Designing a minibinder for a Nocardiopsaceae ATP/GTP-binding protein

A tryptophan, set among beta strands, is the landmark of this site on an ATP/GTP-binding protein from Nocardiopsaceae. The sequence shown may be a single domain. All structures and binding outcomes here are computed, not measured.

Target: MGGTAVVGFPLWLWIDAEQWQPRSARVSVRGGSASVTAVPREVSWDMGDGSVIACSGPGTVFDPAVHTPGSDSPDCGHVYRLSSKNRPGGRDTVTATVVWDVSWESSAGQGGQLEPMETSTSRSIEVVEVHSVVVEG

Starting binder, 65 residues: MFKIPQKKLLKRLVAAAKAILIELFGADDLDADFDVDVDDIENMDDNDDDDDDDFFEVDGFFASA

Here is the predicted structure of the unmutated complex.
């Protein structure tokens, strides 16, 4: 069920941990060089329901061999309280925005901080209510 | 589908590094002398990076909580 969440059940939020690492670029000319490094600091999850969840890391991948179904994420999670039926297309748009702290250093030994950078990706999720099936017996 | 956009980030880092060079060493024509070295990202131009492992996961839920 790609992209379906259930009202009232904890949703574990994560991004690919391989992409949660420092990135850098170095540019050189005949007289000097400058390096700029971005270090991921937090990911902001706009869940499309008015909630914004800030996590200080990439989250934890839910693994049924290790984690109890229905449990809260240890570090990055969300619980929807309303279905997405009233959203355009019947789905909530989830946007993950990584905030990068950016620093620089020159070949002359100068350095400093730049304004943080943000990178974002989005996808849609259907949020459904699950009605109980009462078995009378 | 939740891949951090690495190409956009790297392009911005390169642009920032160029701006620093211009500020520190002058704004002369740097295009002919620019040498750009990005981090060890091997897959910068790989547009076949599939979104399969970028899904946030929902399979751990029970329907009857």
């Amino acid at each position: 069920m790609g992209g379906t969440a259930v009202v009232g059940f904890p949703l574990w939020l994560w991004i690919d941990a391989e992409q949660w690492q420092p990135r850098s670029a170095r540019v050189s000319v005949r007289g000097g060089s400058a390096s700029v490094t971005a270090v991921p600091r937090e990911v902001s999850w706009d869940m499309g329901d008015g909630s914004v969840i800030a996590c200080s890391g990439p989250g934890t991948v839910f693994d049924p061999a290790v984690h109890t179904p229905g449990s809260d994420s240890p570090d990055c999670g969300h619980v929807y309280r309303l279905s997405s039926k009233n959203r355009p297309g019947g789905r909530d748009t989830v946007t993950a925005t990584v905030v990068w702290d950016v620093s620089w250093e020159s070949s002359a030994g100068q350095g400093g901080q730049l304004e943080p950078m943000e990178t974002s990706t989005s996808r849609s999720i259907e949020v459904v209510e699950v009605h109980s099936v009462v078995v009378e017996g | 589908m939740f891949k951090i956009p690495q190409k956009k980030l790297l392009k911005r880092l390169v642009a920032a590094a160029k701006a620093i060079l211009i500020e520190l060493f002058g704004a002369d024509d740097l295009d002919a002398d620019f040498d750009v070295d990005v981090d060890d990202i091997e897959n910068m131009d790989d547009n076949d990076d599939d979104d399969d492992d970028d899904f946030f996961e929902v399979d751990g839920f029970f329907a009857s909580a």

The binder lays its N-terminal loop and first helix across the site and pairs a short strand with one of the target's. In each round, a script edits the template, meaning the best design so far, and the result is compared with it. Edits always refer to the binder.

1. Q: What follows from Leu13Phe, Phe55Glu and Ser64Ala? A: The modelled interface deteriorates sharply, and the template stays. In the binder's first helix, Leu13 rests against target Arg23, Ser24, Ala38 and Met117, while binder Phe55 lies against target Arg123. Ser64 has no lasting contact. A ring may be too bulky at position 13, but the model cannot place this variant reliably, so the cause is uncertain.

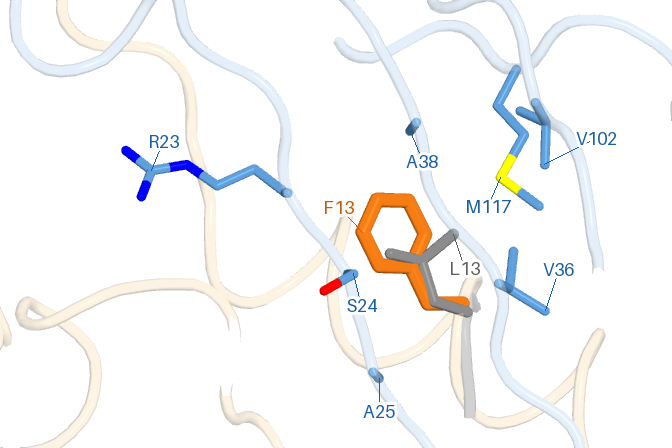
Leu13Phe near target Arg23, Ser24, Ala38 and Met117, with the old side chain gray, the new one orange and target residues blue. Only one of the repeated predictions is pictured each time, with dashes for its possible hydrogen bonds; a bond that most other predictions lack is treated as absent in the text.

2. Q: How does the binder fare with Met1Gly, Leu21Ala and Asp35Val? A: Predicted binding is stronger, and this becomes the template. Ala21 gives up most of leucine's contact around target Val27 and Ala34, but binder Ala17 gains target Val36, and binder Phe25 gains target Val29 and Gly31. A smaller side chain may let the helix settle closer, though no edit is isolated. Binder Val35 keeps the backbone bond to target Ser28, and Gly1 only grazes the surface.

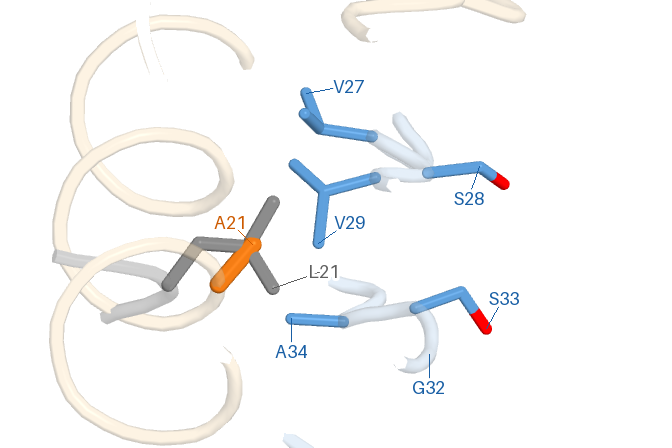
Leu21Ala beside target Val27, Ser28, Val29 and Ala34.

3. Q: What do Gly1Ser, Leu24Gln and Asp40Gly do? A: Predicted affinity is about the same, so the template stands. Binder Gln24 keeps leucine's contacts with target Trp104 and Gln110 and adds a hydrogen bond to target Ser106. Meanwhile, position 40 loses its salt bridge to target Arg23, and binder Phe2 loses backbone bonds to target Trp14 and Asp16. Gains and losses may cancel.

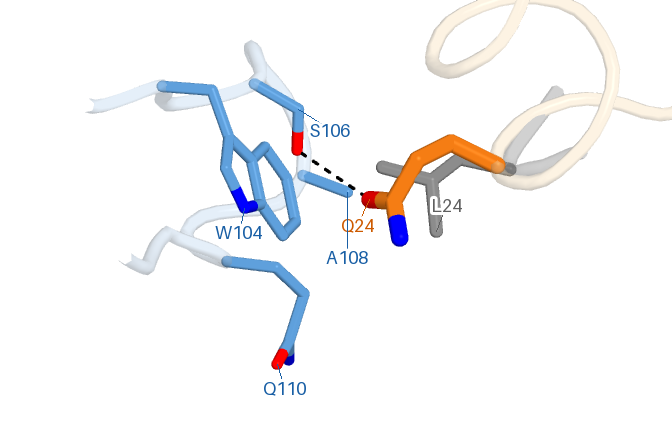
Leu24Gln with target Trp104, Ser106 and Gln110.

4. Q: What happens with Leu9Tyr, Ala21Met and Val35Thr? A: The binder is far less likely to bind, by the model, and the edits are dropped. The template's Leu9 nestles among target Arg23, Ala38, Trp100, Met117 and Thr119. Tyrosine may overfill that space, and methionine restores bulk at position 21. Without a dependable pose, neither explanation can be checked.

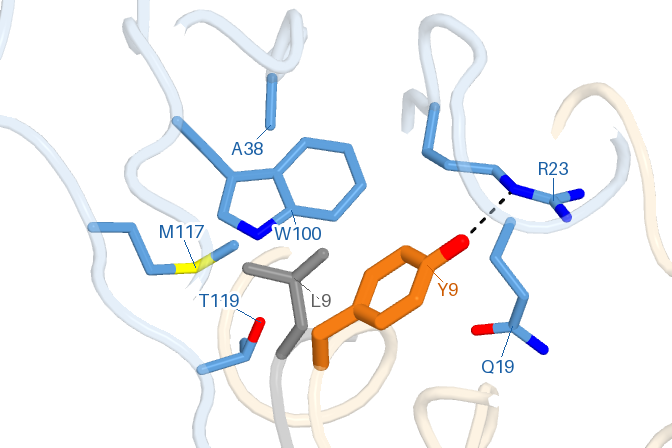
Leu9Tyr among target Arg23, Trp100, Met117 and Thr119.

5. Q: Where do Gln6His, Leu13Gly, Val35Ile and Asp40Asn lead? A: Predicted binding is weaker, and the template is kept. Glycine strips away the side chain that meets target Ala38 and Met117, and it also tends to loosen helices. Binder Asn40 cannot replace the salt bridge to target Arg23. Binder His6 and Ile35 preserve the hydrogen bonds at their positions, making them less likely causes.

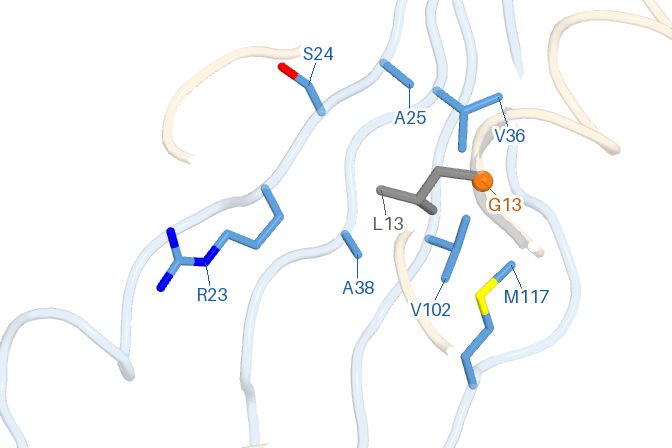
Leu13Gly near target Ala25, Val36, Ala38 and Met117.

6. Q: What is the effect of Leu9Arg, Arg12Gln and Asp33Glu? A: Predicted affinity is much lower, so nothing carries forward. Binder Arg9 brings a positive charge close to target Arg23, which probably repels it. The binder shifts, its Gln6 loses a hydrogen bond to that arginine, and position 33 loses its salt bridge to target Arg30. Binder Gln12 still touches target Met117.

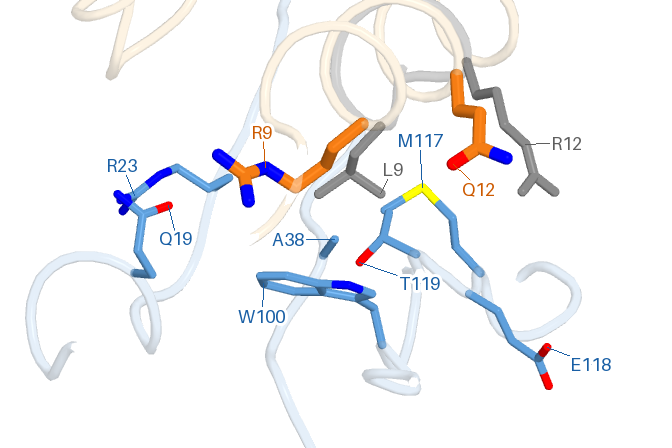
Leu9Arg and Arg12Gln with target Arg23, Trp100 and Met117.

7. Q: How does the model judge Leu13Val, Ala17Phe and Val36Asp? A: The modelled interface deteriorates greatly, and the template remains. No trustworthy pose emerges, so the reasons are conjecture. Valine shortens the reach of position 13, while phenylalanine may crowd target Val27 and Val36, where the binder's Ala17 fits. The new aspartate puts a charge in the binder's strand, near the greasy target Val27.

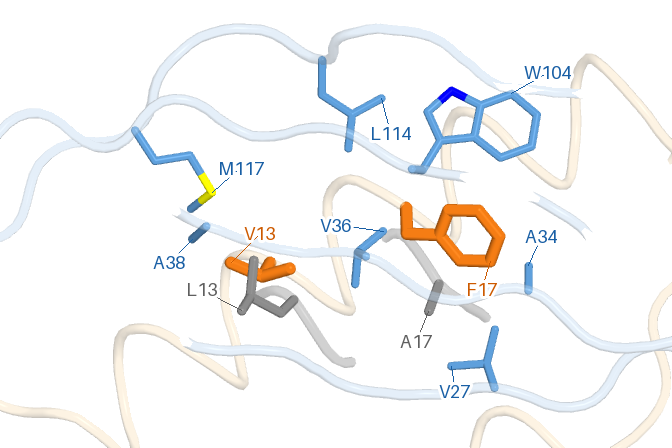
Leu13Val and Ala17Phe near target Val27, Val36, Ala38 and Met117.

8. Q: What comes of Leu9Gln, Lys18Trp, Phe25Leu and Asp37Trp? A: By the model, this variant is less likely to bind, and it is set aside. Polar Gln9 no longer reaches target Arg23 or Ala38, and the smaller Leu25 misses target Ser106 and Ala108. Binder Trp37 keeps its backbone bond to target Arg26 but forfeits the salt bridge. Binder Trp18 meets only target Val27, as lysine does. Any of the losses could contribute.

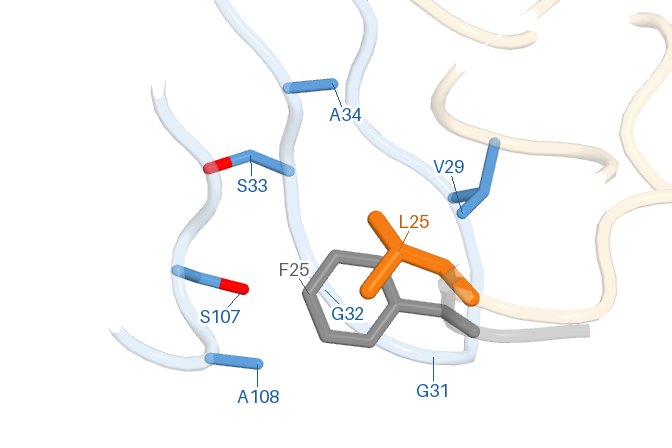
Phe25Leu by target Val29, Gly31, Gly32 and Ser33.

9. Q: What results from Gln6Ile, Phe34Leu and Val35Ala? A: Predicted binding hardly changes, and the template holds. Position 6 trades hydrogen bonds with target Gln19 and Arg23 for nonpolar contact with target Arg23 and Trp100. Binder Leu34 makes less contact than phenylalanine does with target Val27 and Val29. Binder Ala35 still bonds to target Ser28, since strand pairing uses the backbone.

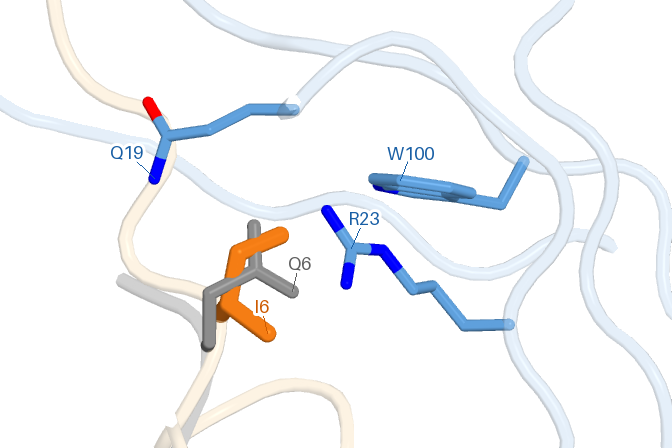
Gln6Ile with target Gln19, Arg23 and Trp100.

10. Q: What do Leu13Phe, Ala16Glu and Asp39Val bring? A: Predicted affinity falls steeply, with no change of template. As in round 1, a variant carrying Phe13 cannot be positioned with confidence, which strengthens the suspicion of crowding. However, binder Glu16 also puts a charge where alanine meets target Val36, and binder Val39 cannot make aspartate's side-chain hydrogen bond to target Ser24.

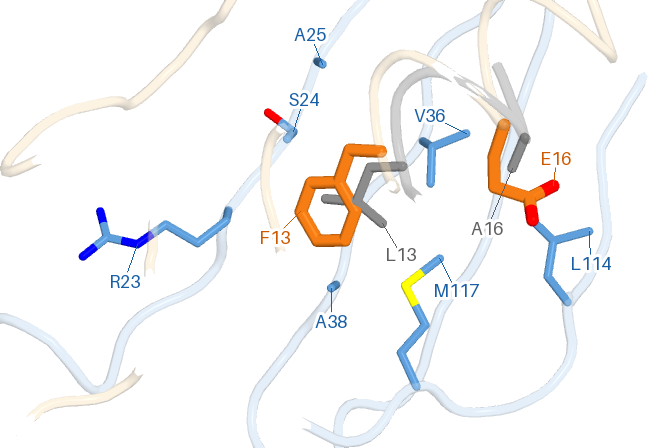
Leu13Phe and Ala16Glu near target Val36, Ala38 and Met117.

11. Q: What happens under Leu9Ile, Lys18Met, Asp29Glu and Val38Leu? A: The modelled interface is about as good as before, so the template stays. Although the pose moves, binder Ile9 retains target Ala38, Trp100, Met117 and Thr119, suggesting that a nonpolar side chain of leucine's size suffices. Binder Met18 still meets target Val27, binder Leu38 leans on target Ala25, and Glu29 makes no lasting contact.

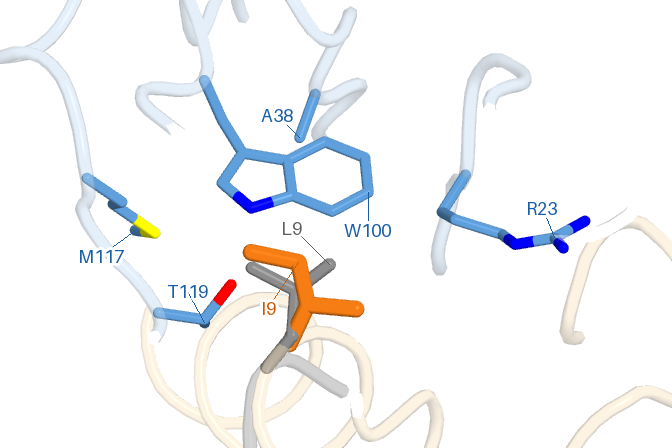
Leu9Ile among target Ala38, Trp100, Met117 and Thr119.

12. Q: How do Phe2Trp, Lys3His and Leu24Gln turn out? A: The modelled interface improves, and all of them enter the template. Binder Trp2 keeps phenylalanine's contacts, including target Trp45, Val94 and Ala96, and also reaches target Ile15. Binder His3 settles against target Gln19, to which binder Ile4 gains a backbone bond. Binder Gln24 again bonds to target Ser106. It brings no net gain in round 3, so credit here stays with the combination.

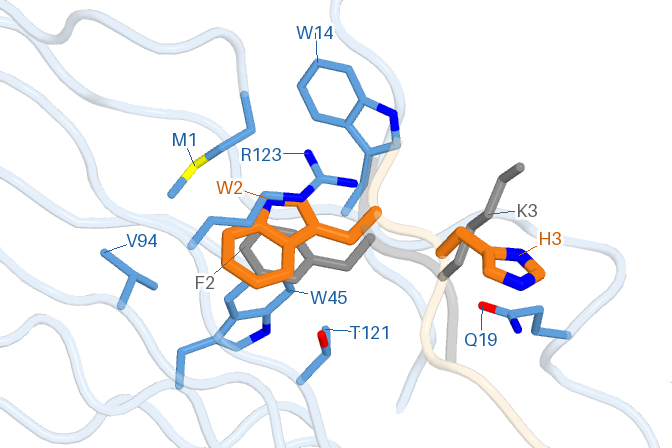
Phe2Trp and Lys3His with target Trp14, Gln19, Trp45 and Val94.

13. Q: What about Ala15Phe, Asp29Arg and Asn43Lys? A: Predicted affinity stays roughly level, and the template is retained. Binder positions 15 and 43 have no persistent target contact before or after. Position 29, in the binder's second helix, gives up a salt bridge to target Arg30 with no evident net cost, so that pairing appears dispensable.

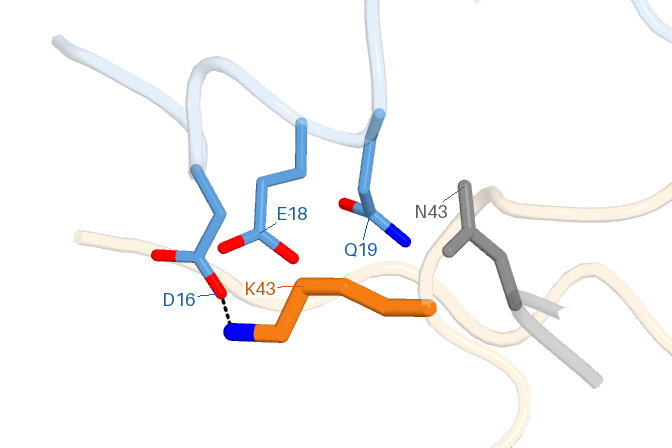
Asn43Lys near target Asp16, Glu18 and Gln19, with the old binder overlaid on the new pose.

14. Q: What follows from Asp29Arg, Ala32Glu, Asp46Pro and Asp53Glu? A: The design is more likely to bind, by the model, and becomes the template. Binder Glu32 forms a salt bridge to target Arg30, where alanine has no contact. Binder Arg29 now lies along target Val29 and bonds to the backbone of target Arg30, despite their like charges. Since Asp29Arg brings no gain in round 13, the glutamate may be what helps. Binder Pro46 and Glu53 stay clear of the target, though indirect effects remain possible.

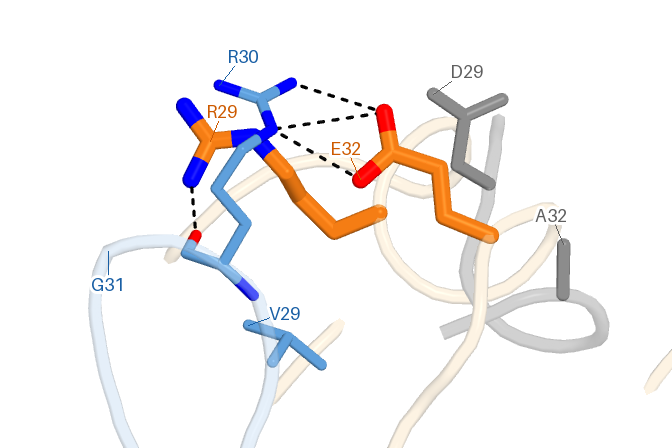
Asp29Arg and Ala32Glu beside target Val29, Arg30 and Gly31.

15. Q: How does the design respond to His3Asn, Ile4Ala and Val36Tyr? A: Predicted binding is much weaker, and the edits are discarded. Binder Ile4 touches target Ile15, Ala96 and Thr119 through Thr121, whereas alanine holds none of them. Binder Asn3 only brushes target Gln19. The pose shifts, and binder Trp2 loses its backbone bonds and its contact with target Trp45. The N-terminal loop seems to come loose, which binder Tyr36 meeting target Val27 does not offset.

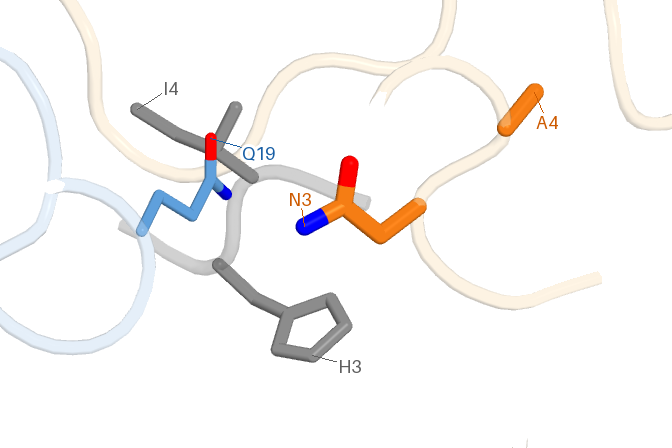
Ile4Ala and His3Asn near target Gln19, with the old binder overlaid on the new pose.

16. Q: What do Trp2Ser, Ile4Gln, Pro5Asp and Glu32Asp do? A: The modelled interface deteriorates, leaving the template in place. Binder Ser2 and Gln4 both lose hold of the target, probably because polar side chains suit this nonpolar patch poorly, and the binder moves. Its Asp5 gains a hydrogen bond to target Thr121 and its Asp32 keeps the salt bridge to target Arg30, but these are not enough.

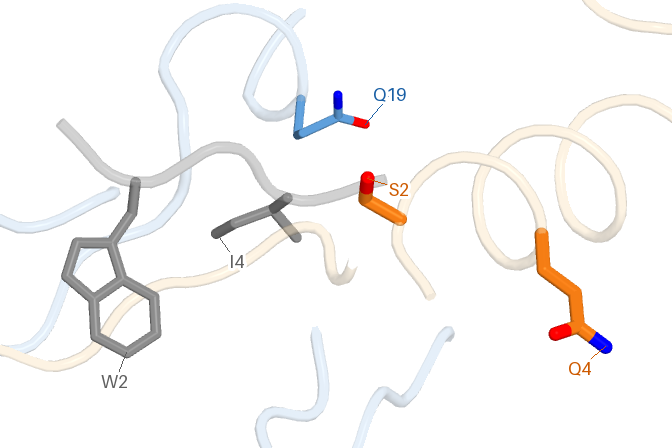
Trp2Ser and Ile4Gln near target Gln19, with the old binder overlaid on the new pose.

17. Q: Where do Ile4Leu, Leu13Met and Arg29Gln leave the binder? A: Predicted affinity is lower, so the template stands. Even leucine fails to keep the contacts of binder Ile4, hinting that isoleucine's branching matters, though the pose also shifts. Binder Met13 spreads toward target Ala25, Val36 and Thr37 but leaves Met117. Binder Gln29 still bonds to the backbone of target Arg30.

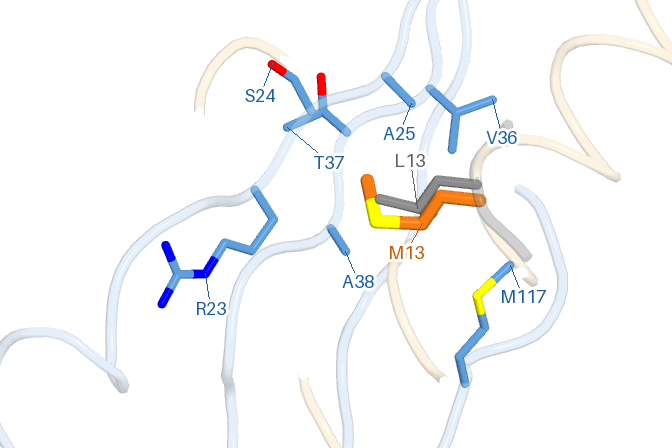
Leu13Met with target Ala25, Val36, Thr37 and Met117.

18. Q: What is the outcome of Trp2Phe, Gln6Asn and Asp33Gly? A: The binder is about as likely to bind, by the model, and the template is unchanged. Binder Phe2 loses target Ile15 and the backbone bond to target Asp16 but covers the rest of the patch, so either ring seems to serve. The shorter Asn6 drops its hydrogen bonds to target Gln19 and Arg23, while position 33 has little contact either way.

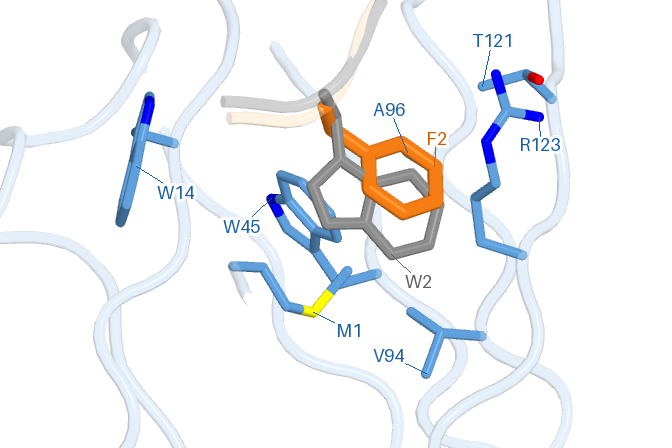
Trp2Phe among target Trp45, Val94, Ala96 and Arg123.

The best design is the template from round 14, which combines the edits of rounds 2, 12 and 14. Its predicted binding is far stronger than the starting binder's, and the model is confident of its interface.

Final binder: GWHIPQKKLLKRLVAAAKAIAIEQFGADRLDEDFVVDVDDIENMDPNDDDDDEDFFEVDGFFASA

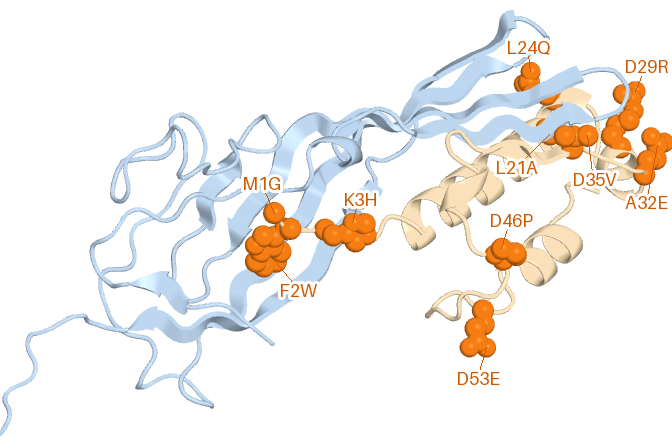
The final complex, with the target pale blue, the binder pale orange and side chains that differ from the start as orange spheres.

What does this target want? Because the edits come in groups, each preference is an inference. The predictions favor an aromatic ring at binder position 2, against target Trp45, Val94 and Ala96, with isoleucine at position 4. Along the first helix, they favor leucine or isoleucine at 9, beside target Trp100, and leucine at 13, by target Ala38 and Met117. Small alanines suit binder positions 16, 17 and 21. Glutamine at 24 can bond to target Ser106, and phenylalanine at 25 covers target Val29.

The binder's strand pairs through positions 35, 37 and 39 with target Ser28, Arg26 and Ser24. The predictions favor keeping aspartates at 37 and 39, and an acidic residue at 32 facing target Arg30. Binder positions 6 and 35 appear tolerant. The changes to avoid, by the model, are shrinking or adding polarity to positions 2 and 4, placing rings at 9, 13 or 17, shortening Leu13, and putting a positive charge at position 9 beside target Arg23.